Designing a nanobody against tubulin polymerization-promoting protein family member 3

The target is tubulin polymerization-promoting protein family member 3, represented by this sequence: MAENADMEQLLTAFRKFAVHGDTKATGKDLTGKNWAKLCKDCKIIDGKNITGTDVDIVFSKVKQKTSRVINYEEFQKALEELAPKRFKGQSKEESRYSQH

The starting nanobody, numbered sequentially like the target, is: DVQLVESGGGLVQAGGSLRLSCAASGFTLENAIIYWGRQAPGKGREWVSGIIEIIGFPAYAKSVKGRFTISRDNAKNTLYLQMNNLKPEDTALYYCARKDDDDPSIFYWGQGTQVTVSS

This is the structural model for those sequences.
């Protein structure tokens, strides 16, 4: 139940950005420009741990060599590549604990 | 007040399964940068799994991918970690953690729930 909502949310975000600014888009592929916009709008690009350059590099890494787009599977791989940067950098020891 | 309360830990044999829960209060889990971490005896904290909040994408550390599944129930404001095929090296204090919305250097942790995997 909760897992299905998250999967629907992910696919919905992919399709929304796959068609952004393109009247002929089918919603099956995501351009580099729209991938970067997704990362910015979803605050994956946060100005500290993940930059626009980081997401551009990851896009190039997961796309097929001659392609200018990524499909849903490659999109998931791109997020997987970025995840350590979003979380691992934040896992440094901090002085705060849960506040009551 | 921000509060995170972990539960579901215990003693389990290698190959077994456990499901951890993290009940969150004082904030809306759906909009938060929240994740599972663990700390083995005498070791530093290790990131285990998180969900990229807005798009709901689950991510995993290499050591647990394929064995652990993160999920959330936004209606219950609760984060879960399903752990399958547990190994002795998974023995650790498991905690959920949240990144502060305004200051990315500030984190909140729960007290954790102990997972012990016997060989």
């Amino acid at each position: 139940m909760a897992e299905n909502a998250d999967m629907e949310q992910l696919l919905t975000a992919f399709r929304k950005f796959a068609v952004h600014g393109d009247t002929k888009a089918t919603g099956k592929d995501l351009t580099g420009k729209n991938w970067a916009k997704l990362c910015k709008d979803c605050k994956i690009i946060d100005g500290k741990n993940i930059t626009g350059t980081d997401v551009d590099i990851v896009f190039s890494k997961v796309k097929q060599k001659t392609s200018r787009v990524i499909n849903y599977e490659e999109f998931q791989k791109a997020l997987e590549e970025l995840a350590p940067k979003r979380f691992k950098g934040q896992s440094k020891e901090e002085s705060r604990y849960s506040q009551h | 007040d921000v509060q995170l309360v972990e539960s579901g830990g215990g003693l389990v044999q290698a190959g077994g399964s456990l499901r951890l829960s993290c009940a969150a209060s004082g904030f809306t889990l759906e909009n938060a940068i929240i994740y599972w971490g663990r700390q083995a005896p005498g070791k530093g904290r290790e990131w285990v799994s998180g969900i990229i909040e807005i798009i709901g994408f689950p991510a995993y550390a290499k050591s647990v991918k394929g064995r652990f599944t993160i999920s959330r129930d936004n209606a219950k404001n609760t984060l879960y970690l399903q752990m399958n095929n547990l190994k002795p090296e998974d023995t650790a204090l498991y905690y959920c953690a949240r990144k502060d919305d305004d200051d990315p250097s500030i984190f909140y942790w729960g007290q954790g729930t102990q997972v012990t995997v016997s060989s």

Every structure and binding outcome described here comes from computational prediction, and none has been measured.

The first variant, I33L in the binder's CDR1, is predicted to be neutral. Ile33 rests against the target's Phe87, and leucine keeps that contact while also reaching the target's Arg86. The two side chains are equally large and similarly hydrophobic, which probably lets either cover the aromatic ring. The starting nanobody remains the working design.

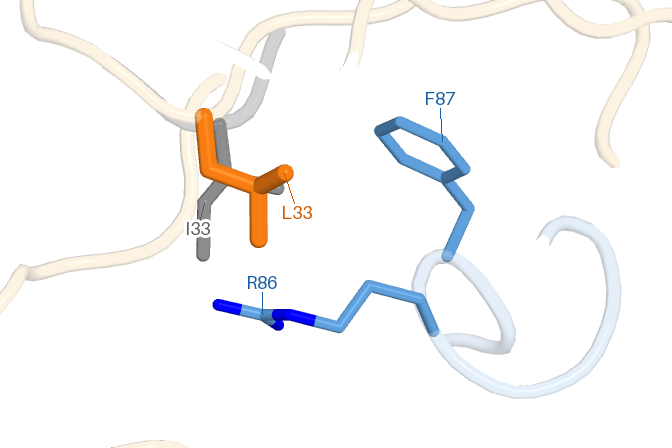
I33L beside target residues Arg86 and Phe87, with the old side chain in gray, the new one in orange and the target in blue. Here and below, any dashes link polar atoms that lie close in one sampled model; the description keeps to bonds found in a majority of the models.

F57I+S105R ranks lower. In CDR2, Phe57 lies across the target's Leu10, Gln76, Leu79 and Glu80, while Ser105 in CDR3 only grazes the target's Lys48 and Glu94. The variant cannot be placed reliably on the target. Losing the broad ring is a plausible cause, but the new arginine could also contribute.

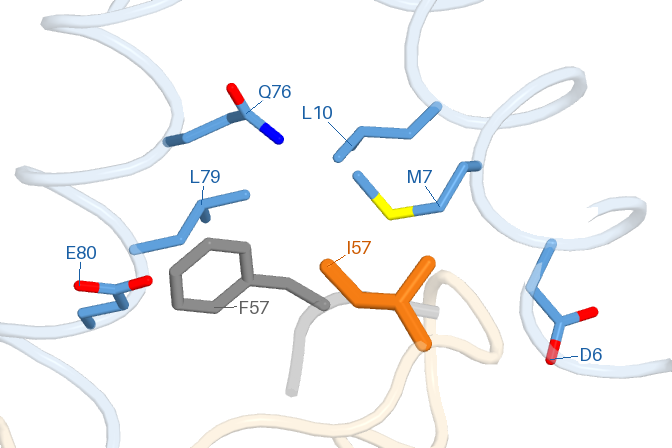
F57I with nearby target residues, including Leu10, Gln76, Leu79 and Glu80.

I55W is predicted to bind worse. Ile55 in CDR2 fits among the target's Leu10, Cys42 and Leu79, and its backbone forms a hydrogen bond with that of Leu10. With tryptophan, no dependable binding arrangement emerges, which suggests that the double ring is too bulky for this hydrophobic pocket.

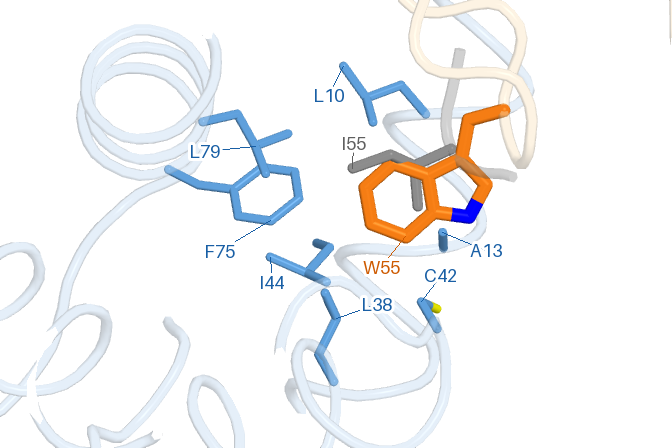
I55W among target residues including Leu10, Leu38, Cys42 and Leu79.

At the same position, I55L ranks about level with the working design. Leucine keeps the packing against the target's Leu10, Cys42 and Leu79 and adds Leu38, although the backbone hydrogen bond is lost. The pocket seems to accept another aliphatic side chain of the same size. Ile55 stays.

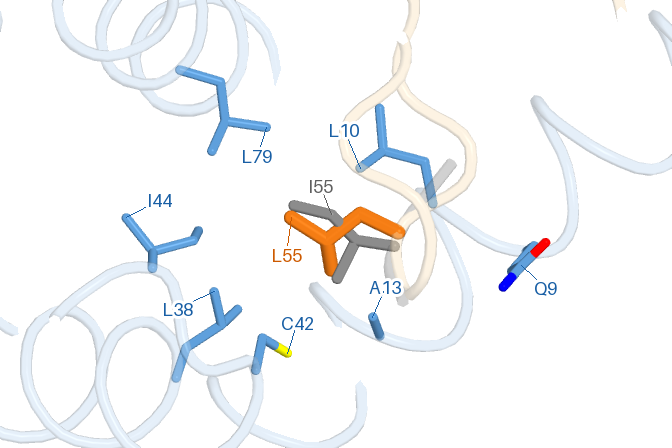
I55L with target residues including Leu10, Ala13, Leu38, Cys42 and Leu79.

G50K is computed to be unfavorable. Gly50 in CDR2 makes only glancing contact with the target's Phe87, and the lysine variant has no well-defined position on the target. A long, positively charged side chain may be hard to accommodate beside that nonpolar ring and the target's positive Arg86.

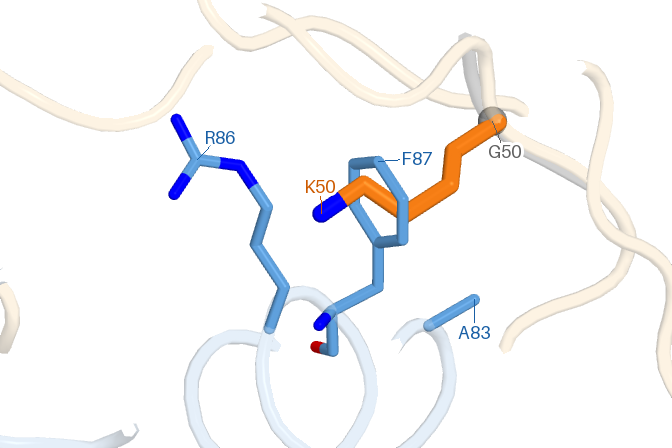
G50K laid onto the earlier design's pose, near target residues Ala83, Arg86 and Phe87.

E53Y leaves predicted affinity about where it was. Glu53 in CDR2 forms a salt bridge with the target's Arg86, whereas tyrosine leans on the target's Cys42 and Lys43. The new packing may roughly repay the lost charge pair, and the change is not kept.

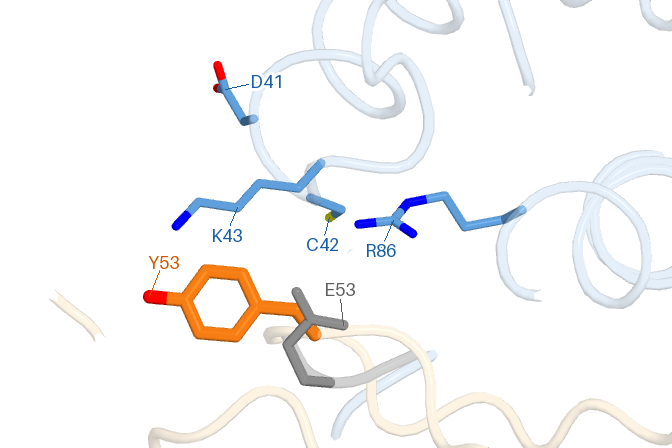
E53Y near target residues Asp41, Cys42, Lys43 and Arg86.

With K99D, predicted affinity rises sharply. Lys99 in CDR3 pairs with the target's Asp46. Aspartate reverses the charge and switches partners, forming a salt bridge with the target's Arg86 and both hydrogen bonding to and packing against its Gln90. Elsewhere, the backbone of binder Pro104 also bonds to Gln90, and the binder's Phe57 and Phe107 gain contacts with the target's Ala83 and Ser95, respectively.

In exchange, binder Glu53 gives up its bridge to Arg86, Phe57 leaves the target's Gln76, and binder Trp109 leaves the target's Arg96. A short acidic side chain that engages Arg86 and Gln90 together appears to outweigh these losses, so an existing salt bridge need not be the best use of a position. K99D enters the working design.

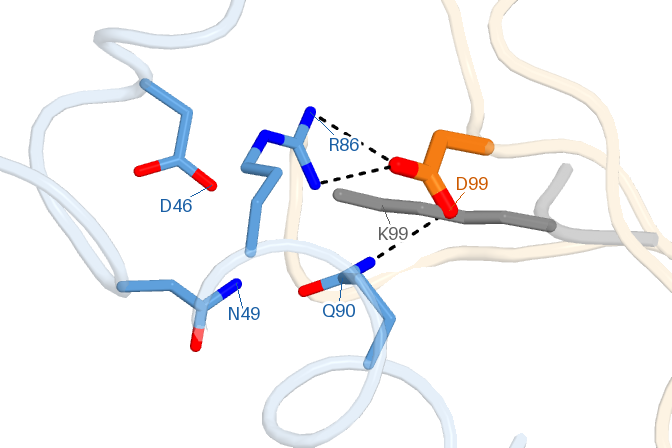
K99D with target residues Asp46, Asn49, Arg86 and Gln90.

D101Y ranks far lower. Asp101 in CDR3 only brushes the target's Lys43, and tyrosine makes similarly faint contact with the target's Arg86. The binder shifts, however, and its Asp99 loses the salt bridge to Arg86. Framework residue Trp47 moves from the target's Lys88 to Ala83, which binder Phe57 no longer reaches. The cost is probably indirect, with the large ring disturbing a neighboring charge pair while adding little of its own.

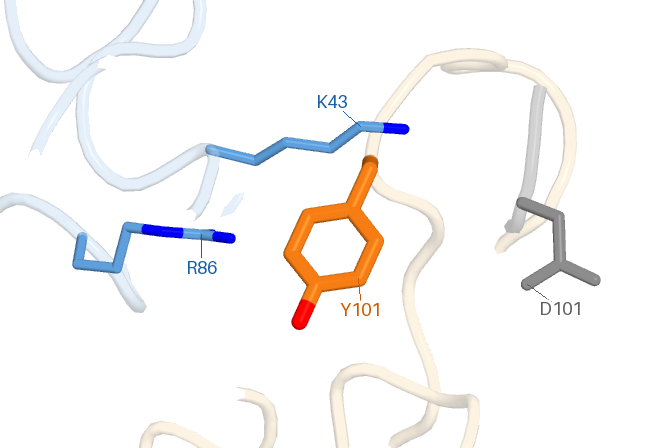
D101Y near target residues Lys43 and Arg86, with the old binder laid onto the new pose.

P58L is predicted to be beneficial. Pro58 in CDR2 has no consistent contact with the target, while leucine reaches the target's Asp6. Binder Trp47 trades the target's Lys88 for Ala83, and the Pro104 backbone gains a hydrogen bond to the target's Lys48. Against that, binder Ile55 loses the target's Cys42, and Asp99 comes close to the target's like-charged Asp46. The gain may come from the added packing or from freeing the backbone of proline's constraint. P58L is carried forward with K99D.

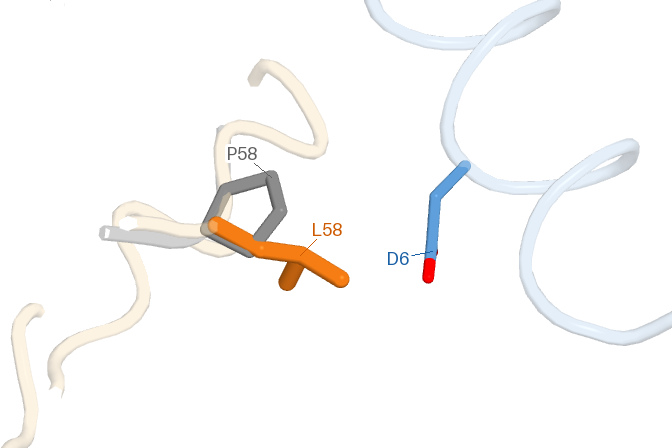
P58L beside the target's Asp6.

F57V is predicted to bind much worse. The binder's Phe57 now spans the target's Leu10, Leu79, Glu80 and Ala83, and with valine the prediction fails to settle on a trustworthy complex. Together with the earlier variant carrying isoleucine here, this suggests that hydrophobicity alone is insufficient. The patch seems to need the reach and flat face of a ring.

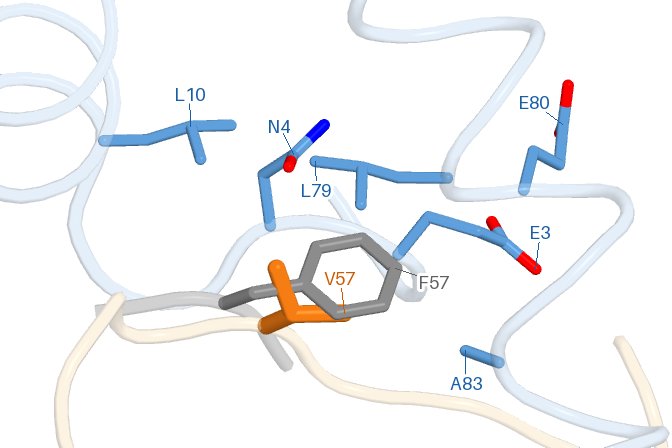
F57V with target residues including Leu10, Leu79, Glu80 and Ala83.

E53D+F107W ranks higher. At binder position 53, glutamate and aspartate both make a backbone hydrogen bond to the target's Gln9, so the side chain shortens with its charge and that bond intact. In CDR3, Phe107 touches the target's Gln90 and Ser95, while tryptophan keeps only Ser95. These contacts do not explain the gain, and neither change can be credited alone. Both join the working design.

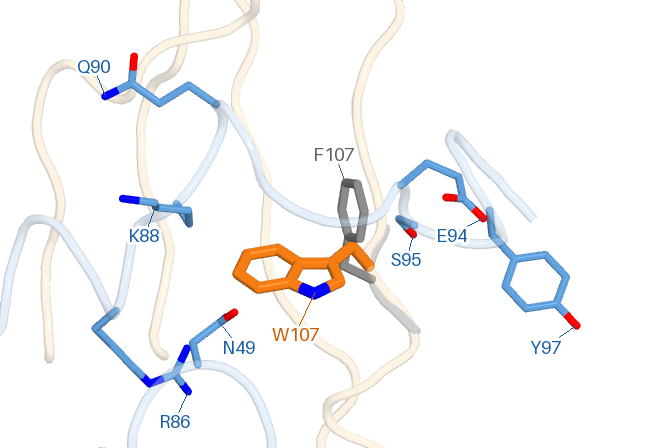
F107W with target residues including Gln90, Glu94, Ser95 and Tyr97.

Predicted affinity falls steeply with I55S. In the working design, Ile55 nestles against the target's Leu10, Ala13 and Leu79 and keeps its backbone bond to Leu10. Serine merely skims the target's Gln9 and Cys42, and the binder moves. Its Ile52 slides from the target's Ile44 and Phe87 to Leu79 and Ala83, its Asp53 meets Ile44, and its Ile33 loses Phe87. A small polar side chain presumably cannot fill the pocket that holds CDR2 in place. With tryptophan also disfavored and leucine tolerated, a medium aliphatic residue looks like the best fit.

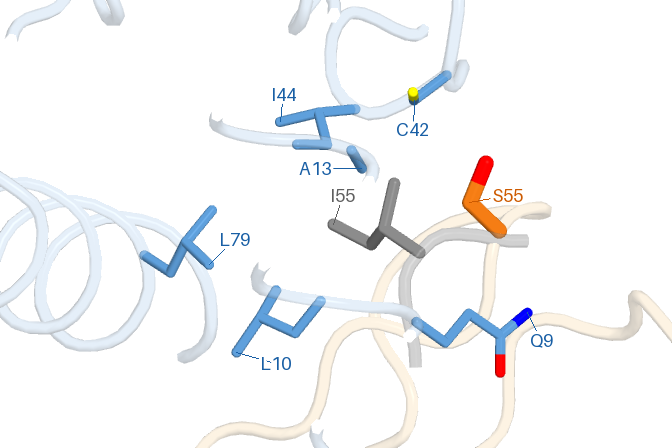
I55S among target residues including Gln9, Leu10, Ala13, Cys42 and Leu79.

I33A+Y108M is computed to be strongly unfavorable. The binder's Ile33 contacts the target's Lys43, Arg86 and Phe87, but alanine scarcely reaches the latter two. In CDR3, Tyr108 lightly touches the target's Tyr97 and Ser98, and methionine sits more firmly on Ser98. Binder Phe57 picks up the target's Ala83, while Ile55 loses the target's Leu79. Reduced hydrophobic cover at position 33 is the likelier cause, though this variant does not separate the two changes.

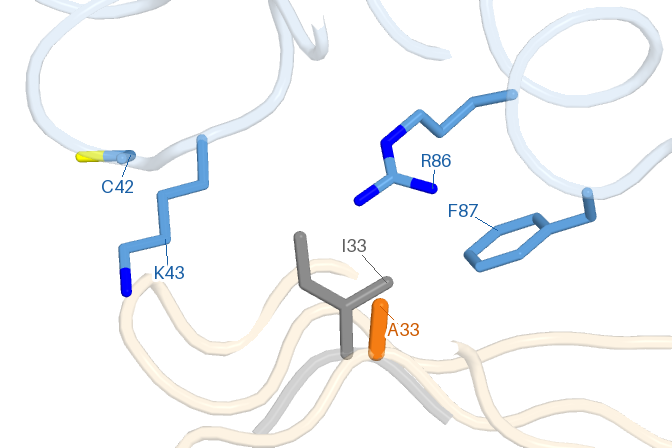
I33A with target residues Cys42, Lys43, Arg86 and Phe87.

I34A is predicted to be neutral. This CDR1 position has only marginal contact with the target's Phe87, whether it holds isoleucine or alanine. Binder Ser105 gains the target's Lys48, and Trp109 gains the target's Gln90 and Ser91. Meanwhile, binder Ile52 loses Phe87, and Asp99 is no longer close to the target's Asp46. These adjustments seem to balance out, and Ile34 is retained.

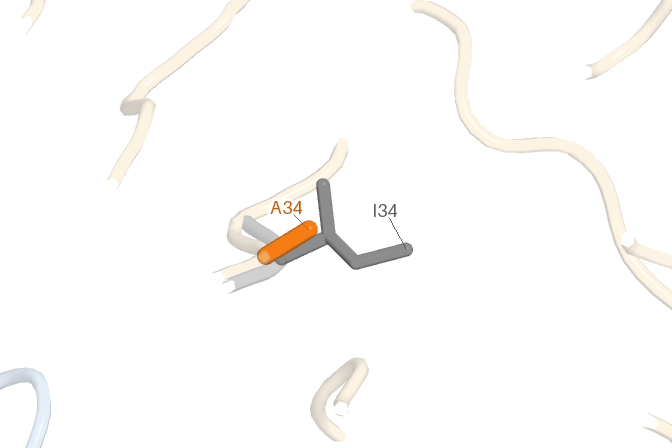
I34A, with no target residue close enough to be drawn.

I52L+D101E is predicted to be strongly deleterious. Ile52 in CDR2 touches both Ile44 and Phe87 on the target, while leucine keeps only Ile44. At binder position 101, glutamate grazes the target's Lys43 just as aspartate does, and binder Tyr35 adds a contact with the target's Gln90. Isoleucine's branching may suit this spot better, but I34A loses the same Phe87 contact at no evident cost. The contacts therefore do not account for so large a drop, and either change could be responsible.

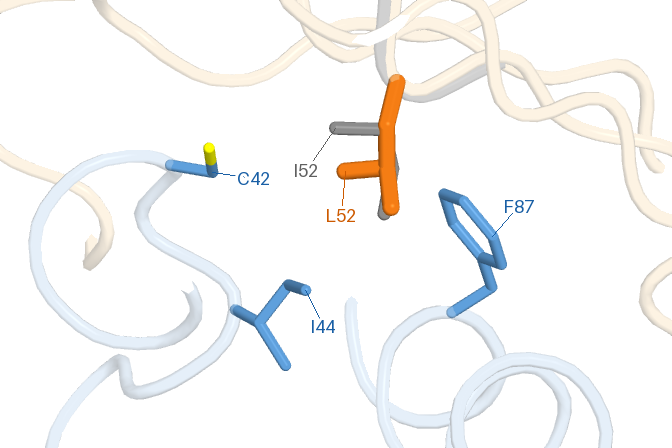
I52L with target residues Cys42, Ile44 and Phe87.

E30S makes little difference to predicted binding. Neither glutamate nor serine at this CDR1 position holds a lasting contact with the target, which probably explains why removing the charge matters so little. The working design keeps Glu30.

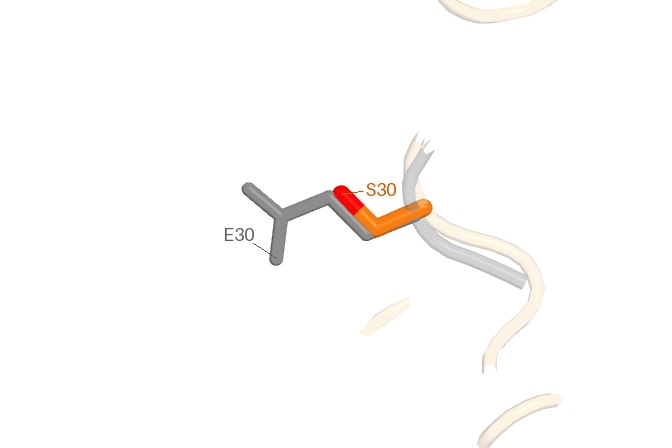
E30S, with no target residue near enough to appear.

Y108F ranks about the same as the working design. The binder's Tyr108 sits at the fringe of the target's Tyr97 and Ser98, and phenylalanine makes equally light contact with its Ser95. The hydroxyl group appears to contribute little, and the change is not adopted.

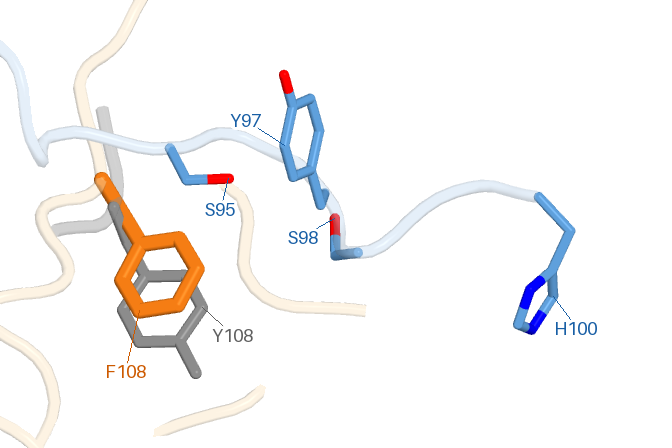
Y108F near target residues Ser95, Tyr97, Ser98 and His100.

G50I+D53E is computed to be neutral. Where binder Gly50 hardly meets the target's Phe87, isoleucine packs against its Ala83, and position 53 keeps its backbone bond to the target's Gln9. Binder Tyr35 gains a hydrogen bond to the Ala83 backbone, and Ser105 reaches the target's Lys48. Binder Ile33 exchanges the target's Lys43 and Phe87 for Ile44, and Ile52 also loses Phe87. Position 50 can thus take a larger side chain in this setting, hinting that lysine's earlier trouble lies in its charge or length. The two changes could also offset each other, and neither is kept.

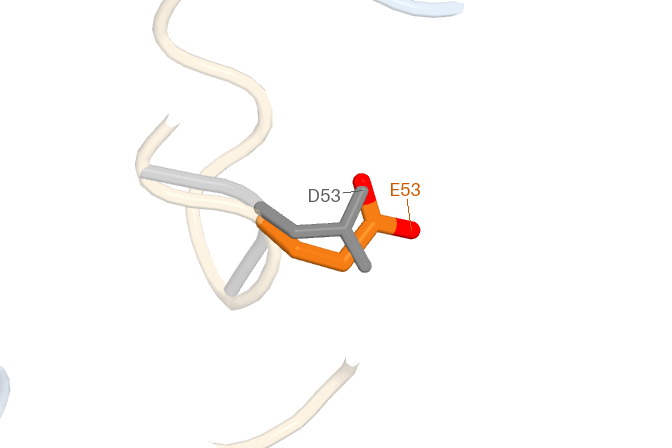
D53E, with no target residue within drawing range.

The best design overall is E53D+P58L+K99D+F107W, which is predicted to bind far better than the starting nanobody and has a confidently modelled interface. Its sequence is: DVQLVESGGGLVQAGGSLRLSCAASGFTLENAIIYWGRQAPGKGREWVSGIIDIIGFLAYAKSVKGRFTISRDNAKNTLYLQMNNLKPEDTALYYCARDDDDDPSIWYWGQGTQVTVSS

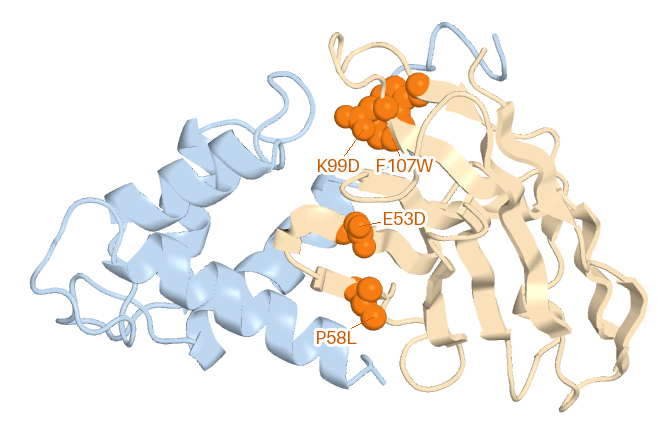
The whole final complex, with the target in pale blue, the binder in pale orange and the side chains that differ from the start as orange spheres.

For this target, the predictions favor a hydrophobic grip centered on CDR2. Binder position 55 does best with a medium aliphatic side chain, isoleucine or leucine, against the target's Leu10 and Leu79, and position 57 with a phenylalanine spanning Leu10, Leu79 and Glu80. Leucine is preferred to proline at position 58, where it lies against the target's Ala2 and Asp6, and framework Arg72 forms a salt bridge with that same Asp6. A second cluster, made of the binder's Ile33, Tyr35, Trp47 and Ile52, surrounds the target's Phe87 with aliphatic and aromatic surface.

Among polar contacts, the clearest computed preference is for aspartate over lysine at binder position 99, paired with the target's Arg86 despite the nearby Asp46. The backbones of binder residues 53 and 54 bond to the target's Gln9, and that of Trp109 to the target's Ser98. The binder's Asp53 and Trp107 are favored as a pair, while positions 30, 34 and 108 tolerate the single changes tried. The predictions argue against a very bulky or small polar residue at 55, a smaller branched one at 57, lysine at 50 and tyrosine at 101. They also suggest keeping Ile33 and Ile52, although the evidence against alanine at 33 and leucine at 52 comes only from paired changes.